# Shaping a nanobody against a RelE/StbE toxin

The surface this nanobody covers is mostly helical, with a bit of strand and loop alongside. Lysines and an arginine share it with aromatic, aliphatic and acidic side chains. It belongs to a RelE/StbE family mRNA interferase, the toxin of a type II toxin-antitoxin system from the Terrabacteria group.

Target sequence: MYHVEYSKRAKKQIKKLDKSVQRLLFAWIDKNLEGCDNPRQHGKGLTANRANQWRYRIGNYRLICDIQDDKAVILALEFGHRSTIYVRGE

Starting nanobody, 122 residues: QWQLVESGGGLVQAGGSLRLSCTASGFTSPIKAMGWYRQTAGNEREWVAAIIRDWLEHYADSVKGRFTISRDNAKNTVYLQMNSLKPEDTAVYYCAASSRAAAFEDEDLKYWGQGTPVTVSS

Computed backbone of the complex, before any changes:
């Protein structure tokens, strides 16, 4: 069973968003990721500069994670609107 | 048989500080959000602060910069540090909890403590 943890960067990004977006994020995480057996049942593996990362689509927002199978941890790396999240990455 | 037990209330002079605690026990589901409300006589309960998981803090405008909420997940305990207290902060303070991660102010917080009175004298 997997558990979601949050990086400092992800926490900062989430804190800046409206409460409605935070509610959407946490409701989605609790439904689909917390306690799950297969964290890759949803989302898509990233390519190119982010080949080791996993992306989830949550409405118009994107959650980028590092899935650490050896620890059964889904580490949230970044969260933001689809238009901004990829502009910041290499 | 779940419980929310508040402590730390009392009488304090204006400008003073108090620290409230609330310990959750006996819950069958993980508590995802905890917070504080307060109530004065003849009024509805007013939201004060909430903490989602152990790191996402929200505050009512009337207490921002003076109150700090924190949580110790190992003890299922939330704290409200109340600094620079004003007579207007006089109320009964209630701990509230939710097993829903999205619970915030005006959300359906299903679990309530018994309340701890705070009096701030001028």
């Amino acid at each position: 069973m997997y558990h979601v943890e949050y990086s400092k960067r992800a926490k900062k990004q989430i804190k800046k968003l409206d409460k409605s977006v935070q509610r959407l994020l946490f409701a989605w995480i609790d439904k689909n990721l917390e306690g799950c057996d297969n964290p890759r049942q949803h989302g898509k593996g990233l390519t190119a500069n982010r080949a080791n990362q996993w992306r989830y689509r949550i409405g118009n927002y994107r959650l980028i994670c590092d899935i650490q199978d050896d620890k059964a941890v889904i580490l949230a790396l970044e969260f933001g609107h689809r238009s901004t999240i990829y502009v910041r990455g290499e | 048989q779940w419980q929310l037990v508040e402590s730390g209330g009392g009488l304090v002079q204006a400008g003073g500080s108090l620290r409230l605690s609330c310990t959750a026990s006996g819950f069958t589901s993980p508590i995802k959000a905890m917070g504080w409300y307060r109530q004065t006589a003849g009024n509805e309960r007013e939201w004060v602060a909430a903490i989602i998981r152990d790191w996402l803090e929200h505050y009512a405008d009337s207490v921002k910069g003076r109150f700090t909420i924190s949580r110790d997940n190992a003890k299922n305990t939330v704290y409200l540090q109340m600094n620079s207290l004003k007579p207007e902060d006089t109320a009964v303070y209630y701990c509230a909890a939710s097993s829903r991660a999205a619970a915030f102010e005006d959300e359906d917080l299903k679990y309530w403590g018994q309340g701890t009175p705070v009096t701030v004298s001028s």

All structures and outcomes here are computed, and none has been checked by experiment. Residues are numbered sequentially along each chain, without an antibody numbering scheme. Each mutant is built on, and compared with, the best design so far, called the reference.

At the start, the nanobody touches the target with all three binding loops: CDR1 through Lys32, CDR2 through Ile52, Arg53, Trp55, Leu56 and His58, and CDR3 through Ala101, Phe104 and Glu105.

## Leu56Asp

In the Leu56Asp mutant, the predicted interaction with the target is greatly weakened. The binder's leucine rests against target Lys15, Gln22 and Phe26, whereas the aspartate version finds no reliable way to dock. Burying a short, charged side chain beside an aromatic ring probably sacrifices both nonpolar contact and the water around the charge.

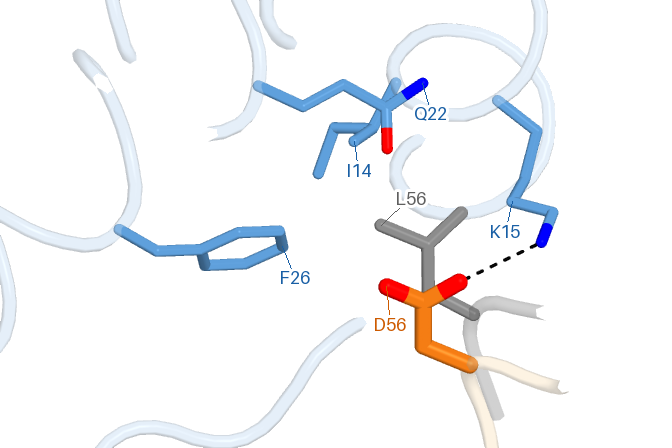
Leu56Asp, with the old side chain in gray, the new one in orange, and target Ile14, Lys15, Gln22 and Phe26 in blue. Throughout, dashed lines are the polar contacts of just the one model drawn; some don't hold up in repeat predictions, and the text doesn't count them.

## Ser99Arg

The sequence containing Ser99Arg is predicted to bind about as tightly as the reference. Neither side chain keeps in contact with the target. Elsewhere, binder Glu105 gains contacts with target Lys19 and Arg23, while binder Lys32 loses target Asp30 and binder Arg53 loses target Tyr6. These shifts may cancel out, and the serine stays.

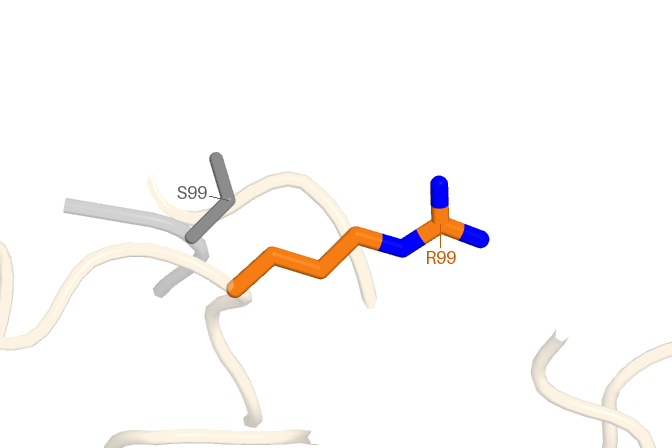
Ser99Arg, with no target residue near enough to draw.

## Trp55Lys/His58Gly

For the binder carrying Trp55Lys/His58Gly, the modelled association is strongly disfavored relative to the reference. The tryptophan normally spans target Tyr6, Lys11, Ile14, Lys15 and Phe26, and the histidine meets target Lys19 and hydrogen-bonds to Gln22.

The mutant docks differently, its new lysine only grazing target His3, Val4, Glu5 and Lys11, and its glycine hardly reaching Lys15. Lost packing is a likely cause, though the two substitutions cannot be judged separately.

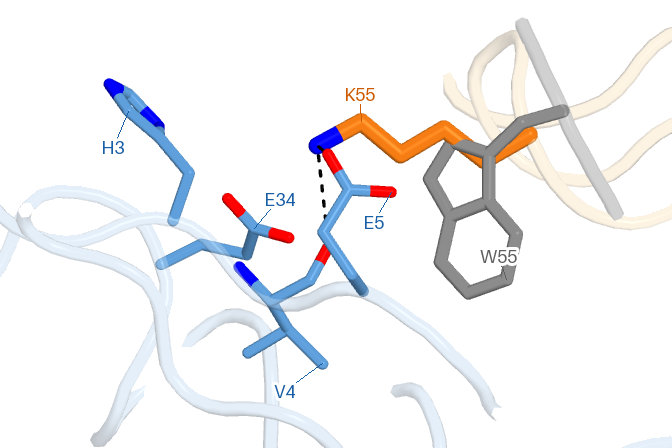
Trp55Lys near target His3, Val4, Glu5 and Glu34, with the old binder laid onto the new pose.

## Arg53Gly/His58Asn

In the modelled complex, the Arg53Gly/His58Asn mutant binds about as favorably as the reference. Glycine gives up the arginine's packing against target Tyr6 and Phe26 and its salt bridge to Asp30. Asparagine merely brushes target Gln22, without the histidine's hydrogen bond or its Lys19 contact.

Binder Lys32 also parts from target Asp30, while binder Glu105 pairs with target Arg23. The contacts do not explain why so much loss costs so little, and the pair is not kept.

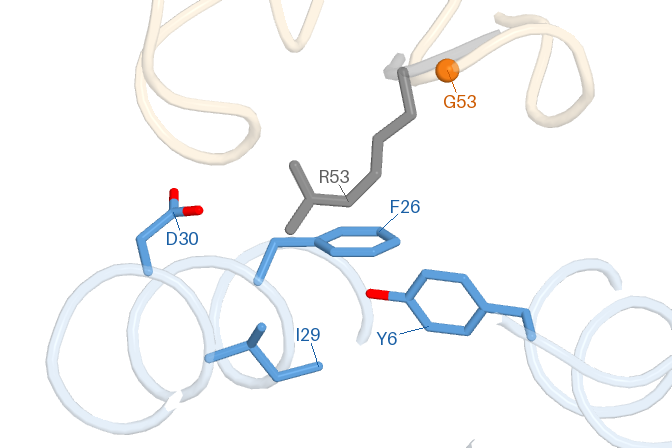
Arg53Gly in the double mutant, beside target Tyr6, Phe26, Ile29 and Asp30.

## Leu56Glu

The computed verdict on Leu56Glu is sharply reduced binding. The leucine's fit against target Lys15, Gln22 and Phe26 gives way to a complex with no dependable arrangement. Glutamate reaches one carbon farther than aspartate yet also fails, suggesting that extra length cannot make an acid suit this spot.

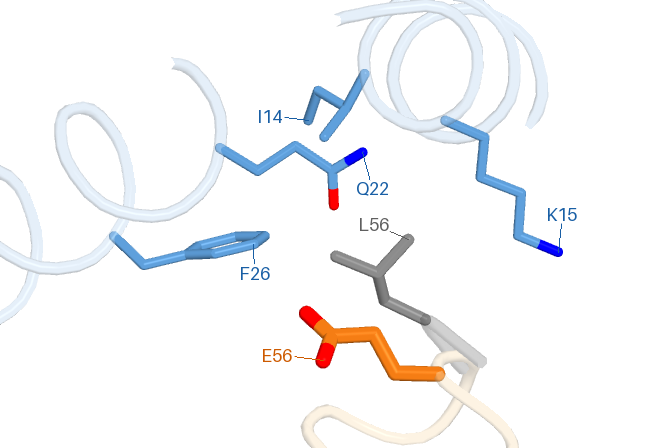
Leu56Glu among target Ile14, Lys15, Gln22 and Phe26.

## Trp55Phe

Trp55Phe appears detrimental to predicted binding. Phenylalanine still lies against target Tyr6, Lys11, Ile14 and Lys15, but it no longer reaches Phe26. The implication is that aromatic character alone falls short, and that tryptophan's larger double ring is better able to span this patch.

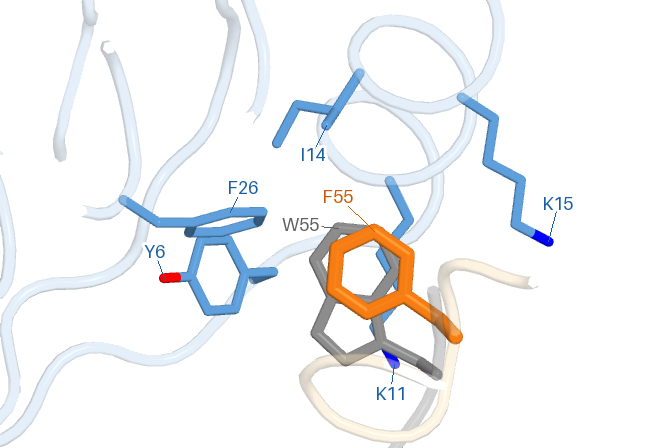
Trp55Phe with target Tyr6, Lys11, Ile14, Lys15 and Phe26.

## Arg53Gly

In the Arg53Gly mutant, the predicted interaction is strengthened, and this becomes the reference. The arginine's contacts with target Tyr6, Phe26 and Asp30 vanish, as does the salt bridge from binder Lys32 to target Asp30.

Those losses do not explain a gain. Perhaps glycine relieves crowding or lets CDR2 bend more comfortably. Since the same substitution only breaks even when paired with His58Asn, the binder's histidine seems worth keeping.

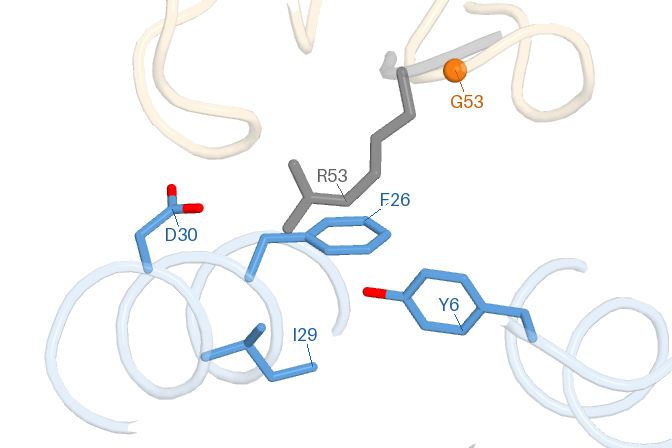
Arg53Gly alone, beside target Tyr6, Phe26, Ile29 and Asp30.

## Ala102Ser

The sequence containing Ala102Ser is expected to bind with essentially unchanged tightness. In the current reference, this CDR3 alanine sits against target Phe26 and Ala27 and makes a backbone hydrogen bond with Asp30. Serine preserves all of that and adds a hydrogen bond to Asp30, which may only replace one made with water. Alanine stays.

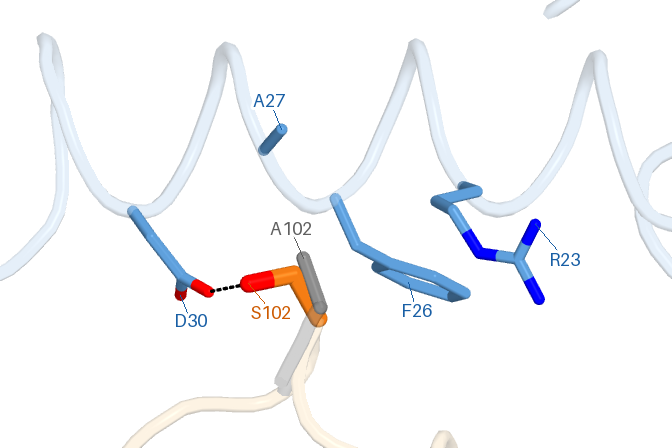
Ala102Ser next to target Arg23, Phe26, Ala27 and Asp30.

## Leu56Phe

With Leu56Phe, the computed association is heavily disfavored relative to the reference. Like leucine, the ring touches target Lys15, Gln22 and Phe26, and binder Trp55 even gains a backbone hydrogen bond with Lys15. However, binder His58 loses its hydrogen bond to target Gln22, and binder Ala101 comes off target Phe26. The bulk seems to displace its neighbors, so size probably matters here along with nonpolar character.

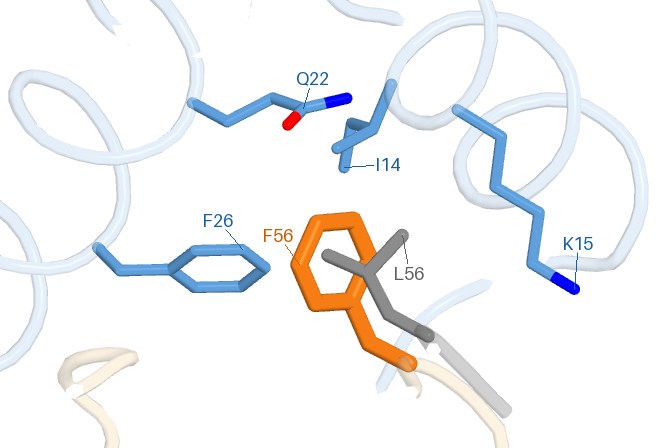
Leu56Phe among target Ile14, Lys15, Gln22 and Phe26.

## Trp55Gln/Ala101Arg

In the modelled complex, Trp55Gln/Ala101Arg binds far less favorably than the reference. The pair removes the tryptophan's broad contact and puts a long, charged side chain where alanine lies against target Phe26, its backbone bonded to Asp30. No convincing docking emerges, and either substitution could be responsible.

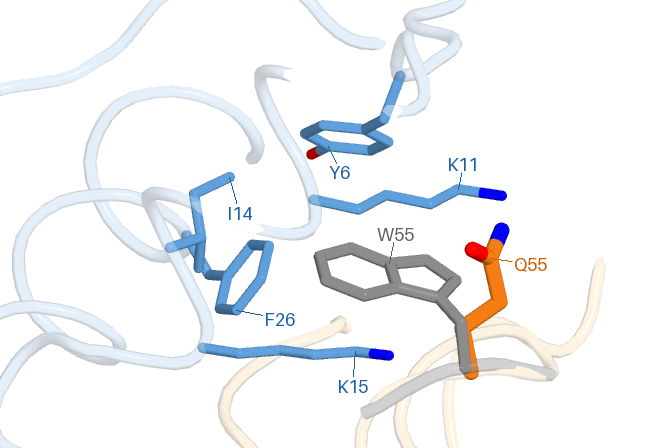
Trp55Gln in the double mutant, laid onto the earlier design's pose near target Tyr6, Lys11, Ile14, Lys15 and Phe26.

## Trp55Gln

The predicted verdict on Trp55Gln alone is greatly reduced binding. Again the nanobody has no trustworthy placement, presumably because a flexible polar amide cannot cover the patch from target Tyr6 to Phe26 as a flat ring system does. This substitution is enough to account for the preceding result, leaving the effect of Ala101Arg unknown.

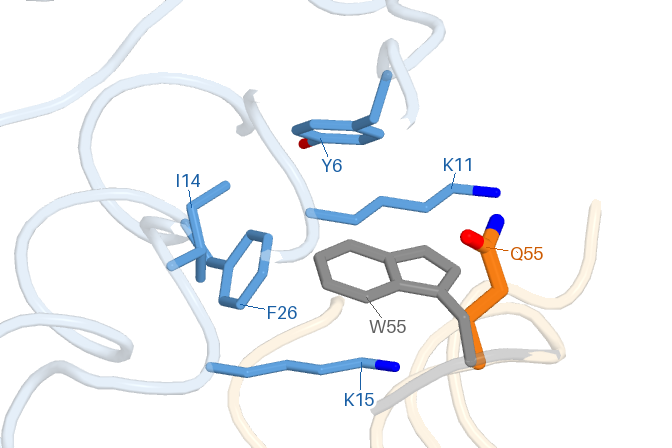
Trp55Gln alone, laid onto the earlier design's pose near target Tyr6, Lys11, Ile14, Lys15 and Phe26.

## Lys32Leu

Lys32Leu appears beneficial to predicted binding and joins Arg53Gly in the reference. Before the substitution, this CDR1 lysine forms a salt bridge with target Glu34, and afterward leucine leans against the same residue. Exposed salt bridges often earn little because water competes for both charges, so a less flexible, nonpolar contact may be the better bargain.

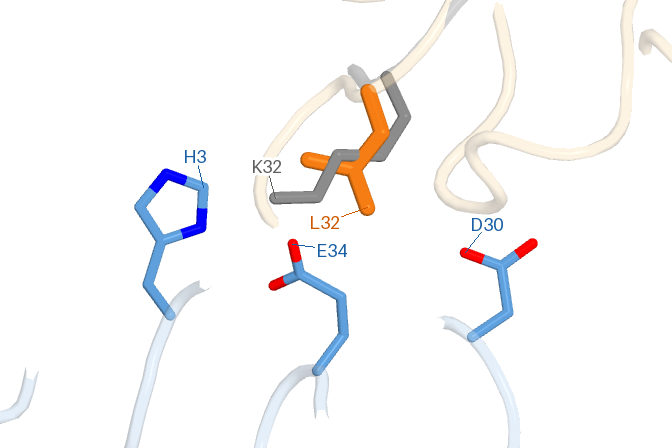
Lys32Leu near target His3, Asp30 and Glu34.

## Asp106Glu/Leu109Tyr

In the Asp106Glu/Leu109Tyr mutant, the computed interaction is strengthened, and both substitutions are carried forward. Neither CDR3 position makes lasting contact with the target before or after, so the contacts offer no explanation. An effect on loop shape is possible, but neither substitution can be credited alone.

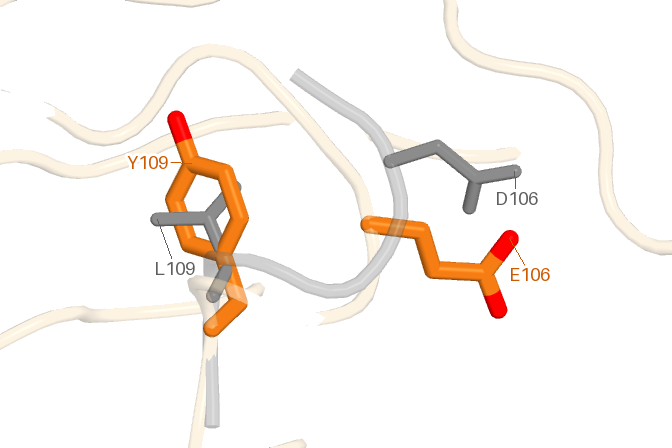
Asp106Glu/Leu109Tyr, with no target residue near enough to draw.

## Ile52Leu/Phe104Pro

The sequence containing Ile52Leu/Phe104Pro is predicted to bind more loosely. Leucine maintains the isoleucine's contact with target Phe26. Proline touches only target Arg23, where phenylalanine also covers Gln22 and Phe26, and binder Arg100 loses its contact with target Asp30. The missing ring is the natural suspect, although this mutant does not isolate it.

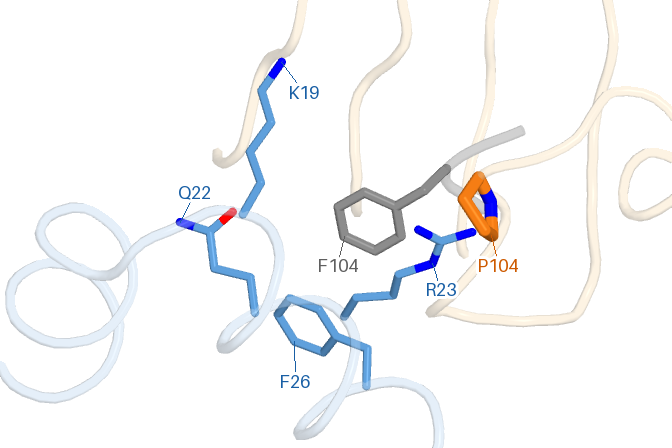
Phe104Pro with target Lys19, Gln22, Arg23 and Phe26.

## Ile52Phe/Leu56Asp

For the binder carrying Ile52Phe/Leu56Asp, the predicted association is strongly disfavored. Close packing turns into glancing contact, with target Phe26 for the phenylalanine and with Ile14, Lys15, Gln22 and Phe26 for the aspartate.

Binder Trp55 gains a backbone hydrogen bond with target Lys15, but binder His58 lets go of target Lys19 and Gln22, and binder Ala101 leaves Phe26. Leu56Asp is very damaging alone in the starting design, so this says little about Ile52Phe.

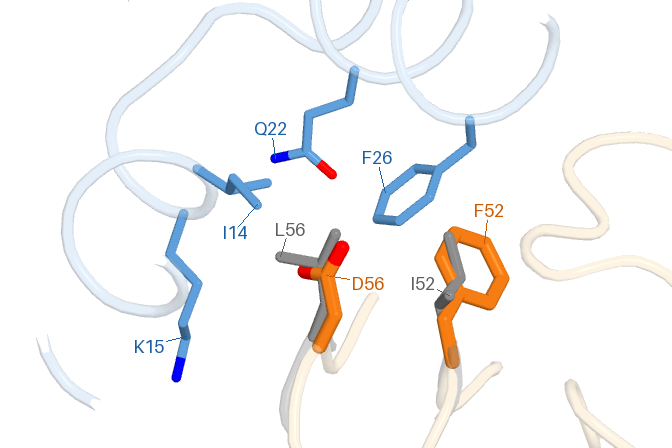
Ile52Phe/Leu56Asp beside target Ile14, Lys15, Gln22 and Phe26.

## Ala101Ser

In the modelled complex, Ala101Ser binds about as favorably as the reference. Serine retains the alanine's contact with target Phe26 and its backbone hydrogen bond with Asp30. It adds another hydrogen bond to Asp30, while binder Arg100 slips off that residue. As at binder position 102, an added hydroxyl brings no clear benefit and is not kept.

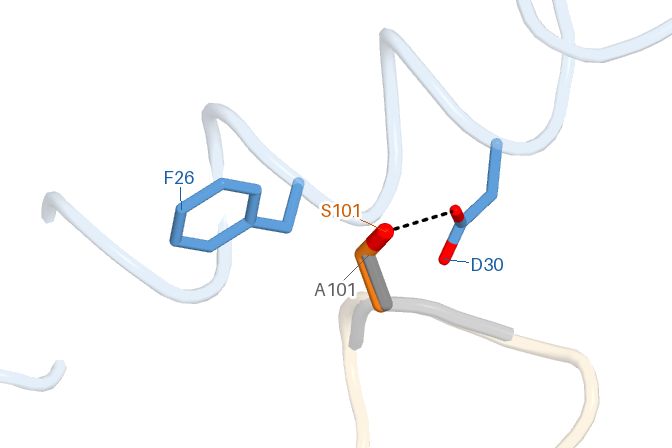
Ala101Ser next to target Phe26 and Asp30.

## Phe104Asp

The computed verdict on Phe104Asp is much reduced binding. Aspartate trades the ring's packing against target Gln22, Arg23 and Phe26 for a salt bridge with Lys19. Binder Leu32 also loses target Glu34, binder Arg100 loses target Asp30, and binder Ala101 loses its backbone hydrogen bond with Asp30. The ring apparently helps seat the wider interface in a way that the charge pair cannot.

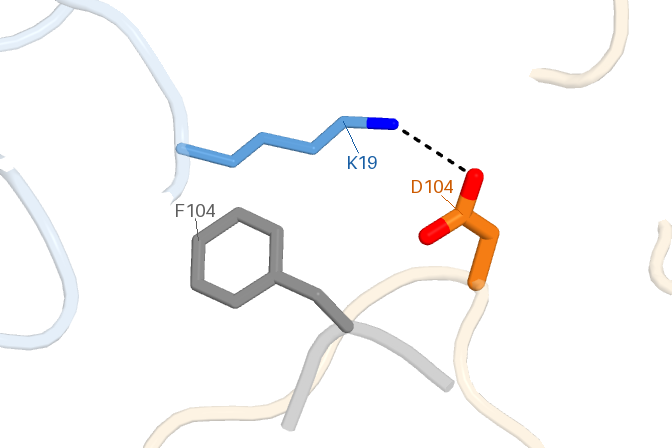
Phe104Asp near target Lys19, with the old binder laid onto the new pose.

## Glu105Asp

Glu105Asp appears inconsequential for predicted binding. The glutamate, paired with target Lys19 in the starting design, pairs with Arg23 in the reference, and aspartate makes that same salt bridge. The long target arginine can probably adjust to either acid. Glutamate stays.

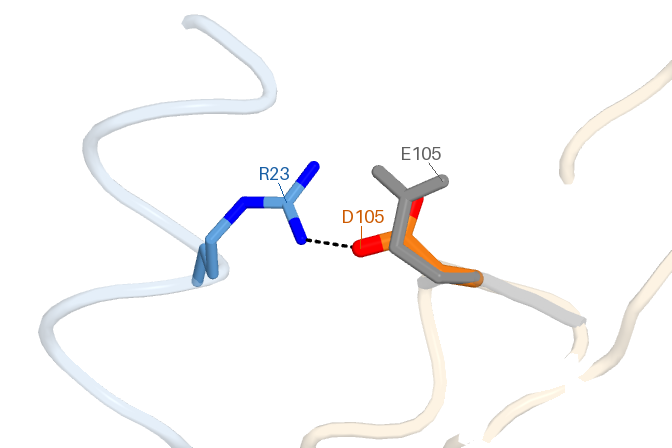
Glu105Asp beside target Arg23.

## What this target wants from a binder

The best design is Lys32Leu/Arg53Gly/Asp106Glu/Leu109Tyr. Its predicted binding is far better than the starting nanobody's, and its interface is modelled with confidence.

Final sequence: QWQLVESGGGLVQAGGSLRLSCTASGFTSPILAMGWYRQTAGNEREWVAAIIGDWLEHYADSVKGRFTISRDNAKNTVYLQMNSLKPEDTAVYYCAASSRAAAFEEEDYKYWGQGTPVTVSS

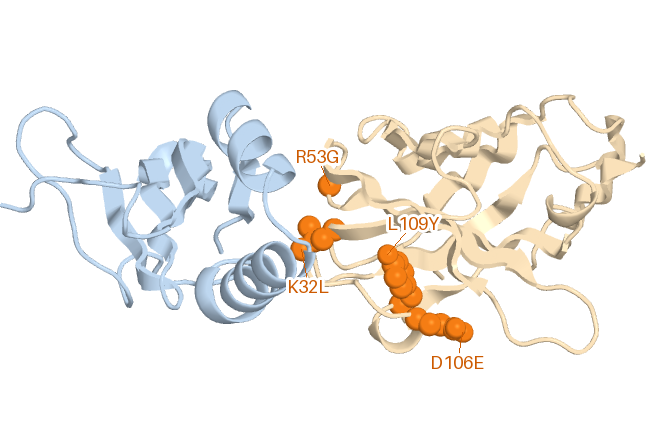
The whole final complex, with the target in pale blue, the binder in pale orange, and the side chains that differ from the start as orange spheres.

The predictions favor a closely fitted nonpolar cluster around target Phe26, carried by binder Trp55, Leu56 and Phe104. Position 55 does best with tryptophan's broad rings, position 56 with a medium-sized aliphatic side chain, and position 104 with an aromatic ring. Binder Ile52 also touches Phe26, though it is never varied alone.

Around that core, the models favor histidine at binder position 58 for its contacts with target Lys19 and Gln22, glycine over arginine at 53, and leucine over lysine at 32. Alanine or serine serves at 101 and 102, where the backbone bonds to target Asp30, and either acid serves at 105, facing target Arg23. Binder Glu106 and Tyr109 help as a pair without steady target contact.

The predictions argue against acids at binder positions 56 and 104, extra bulk at 56, and smaller or polar side chains at 55. Although this target surface is rich in charges, they favor preserving the nonpolar fit over adding a salt bridge or hydrogen bond.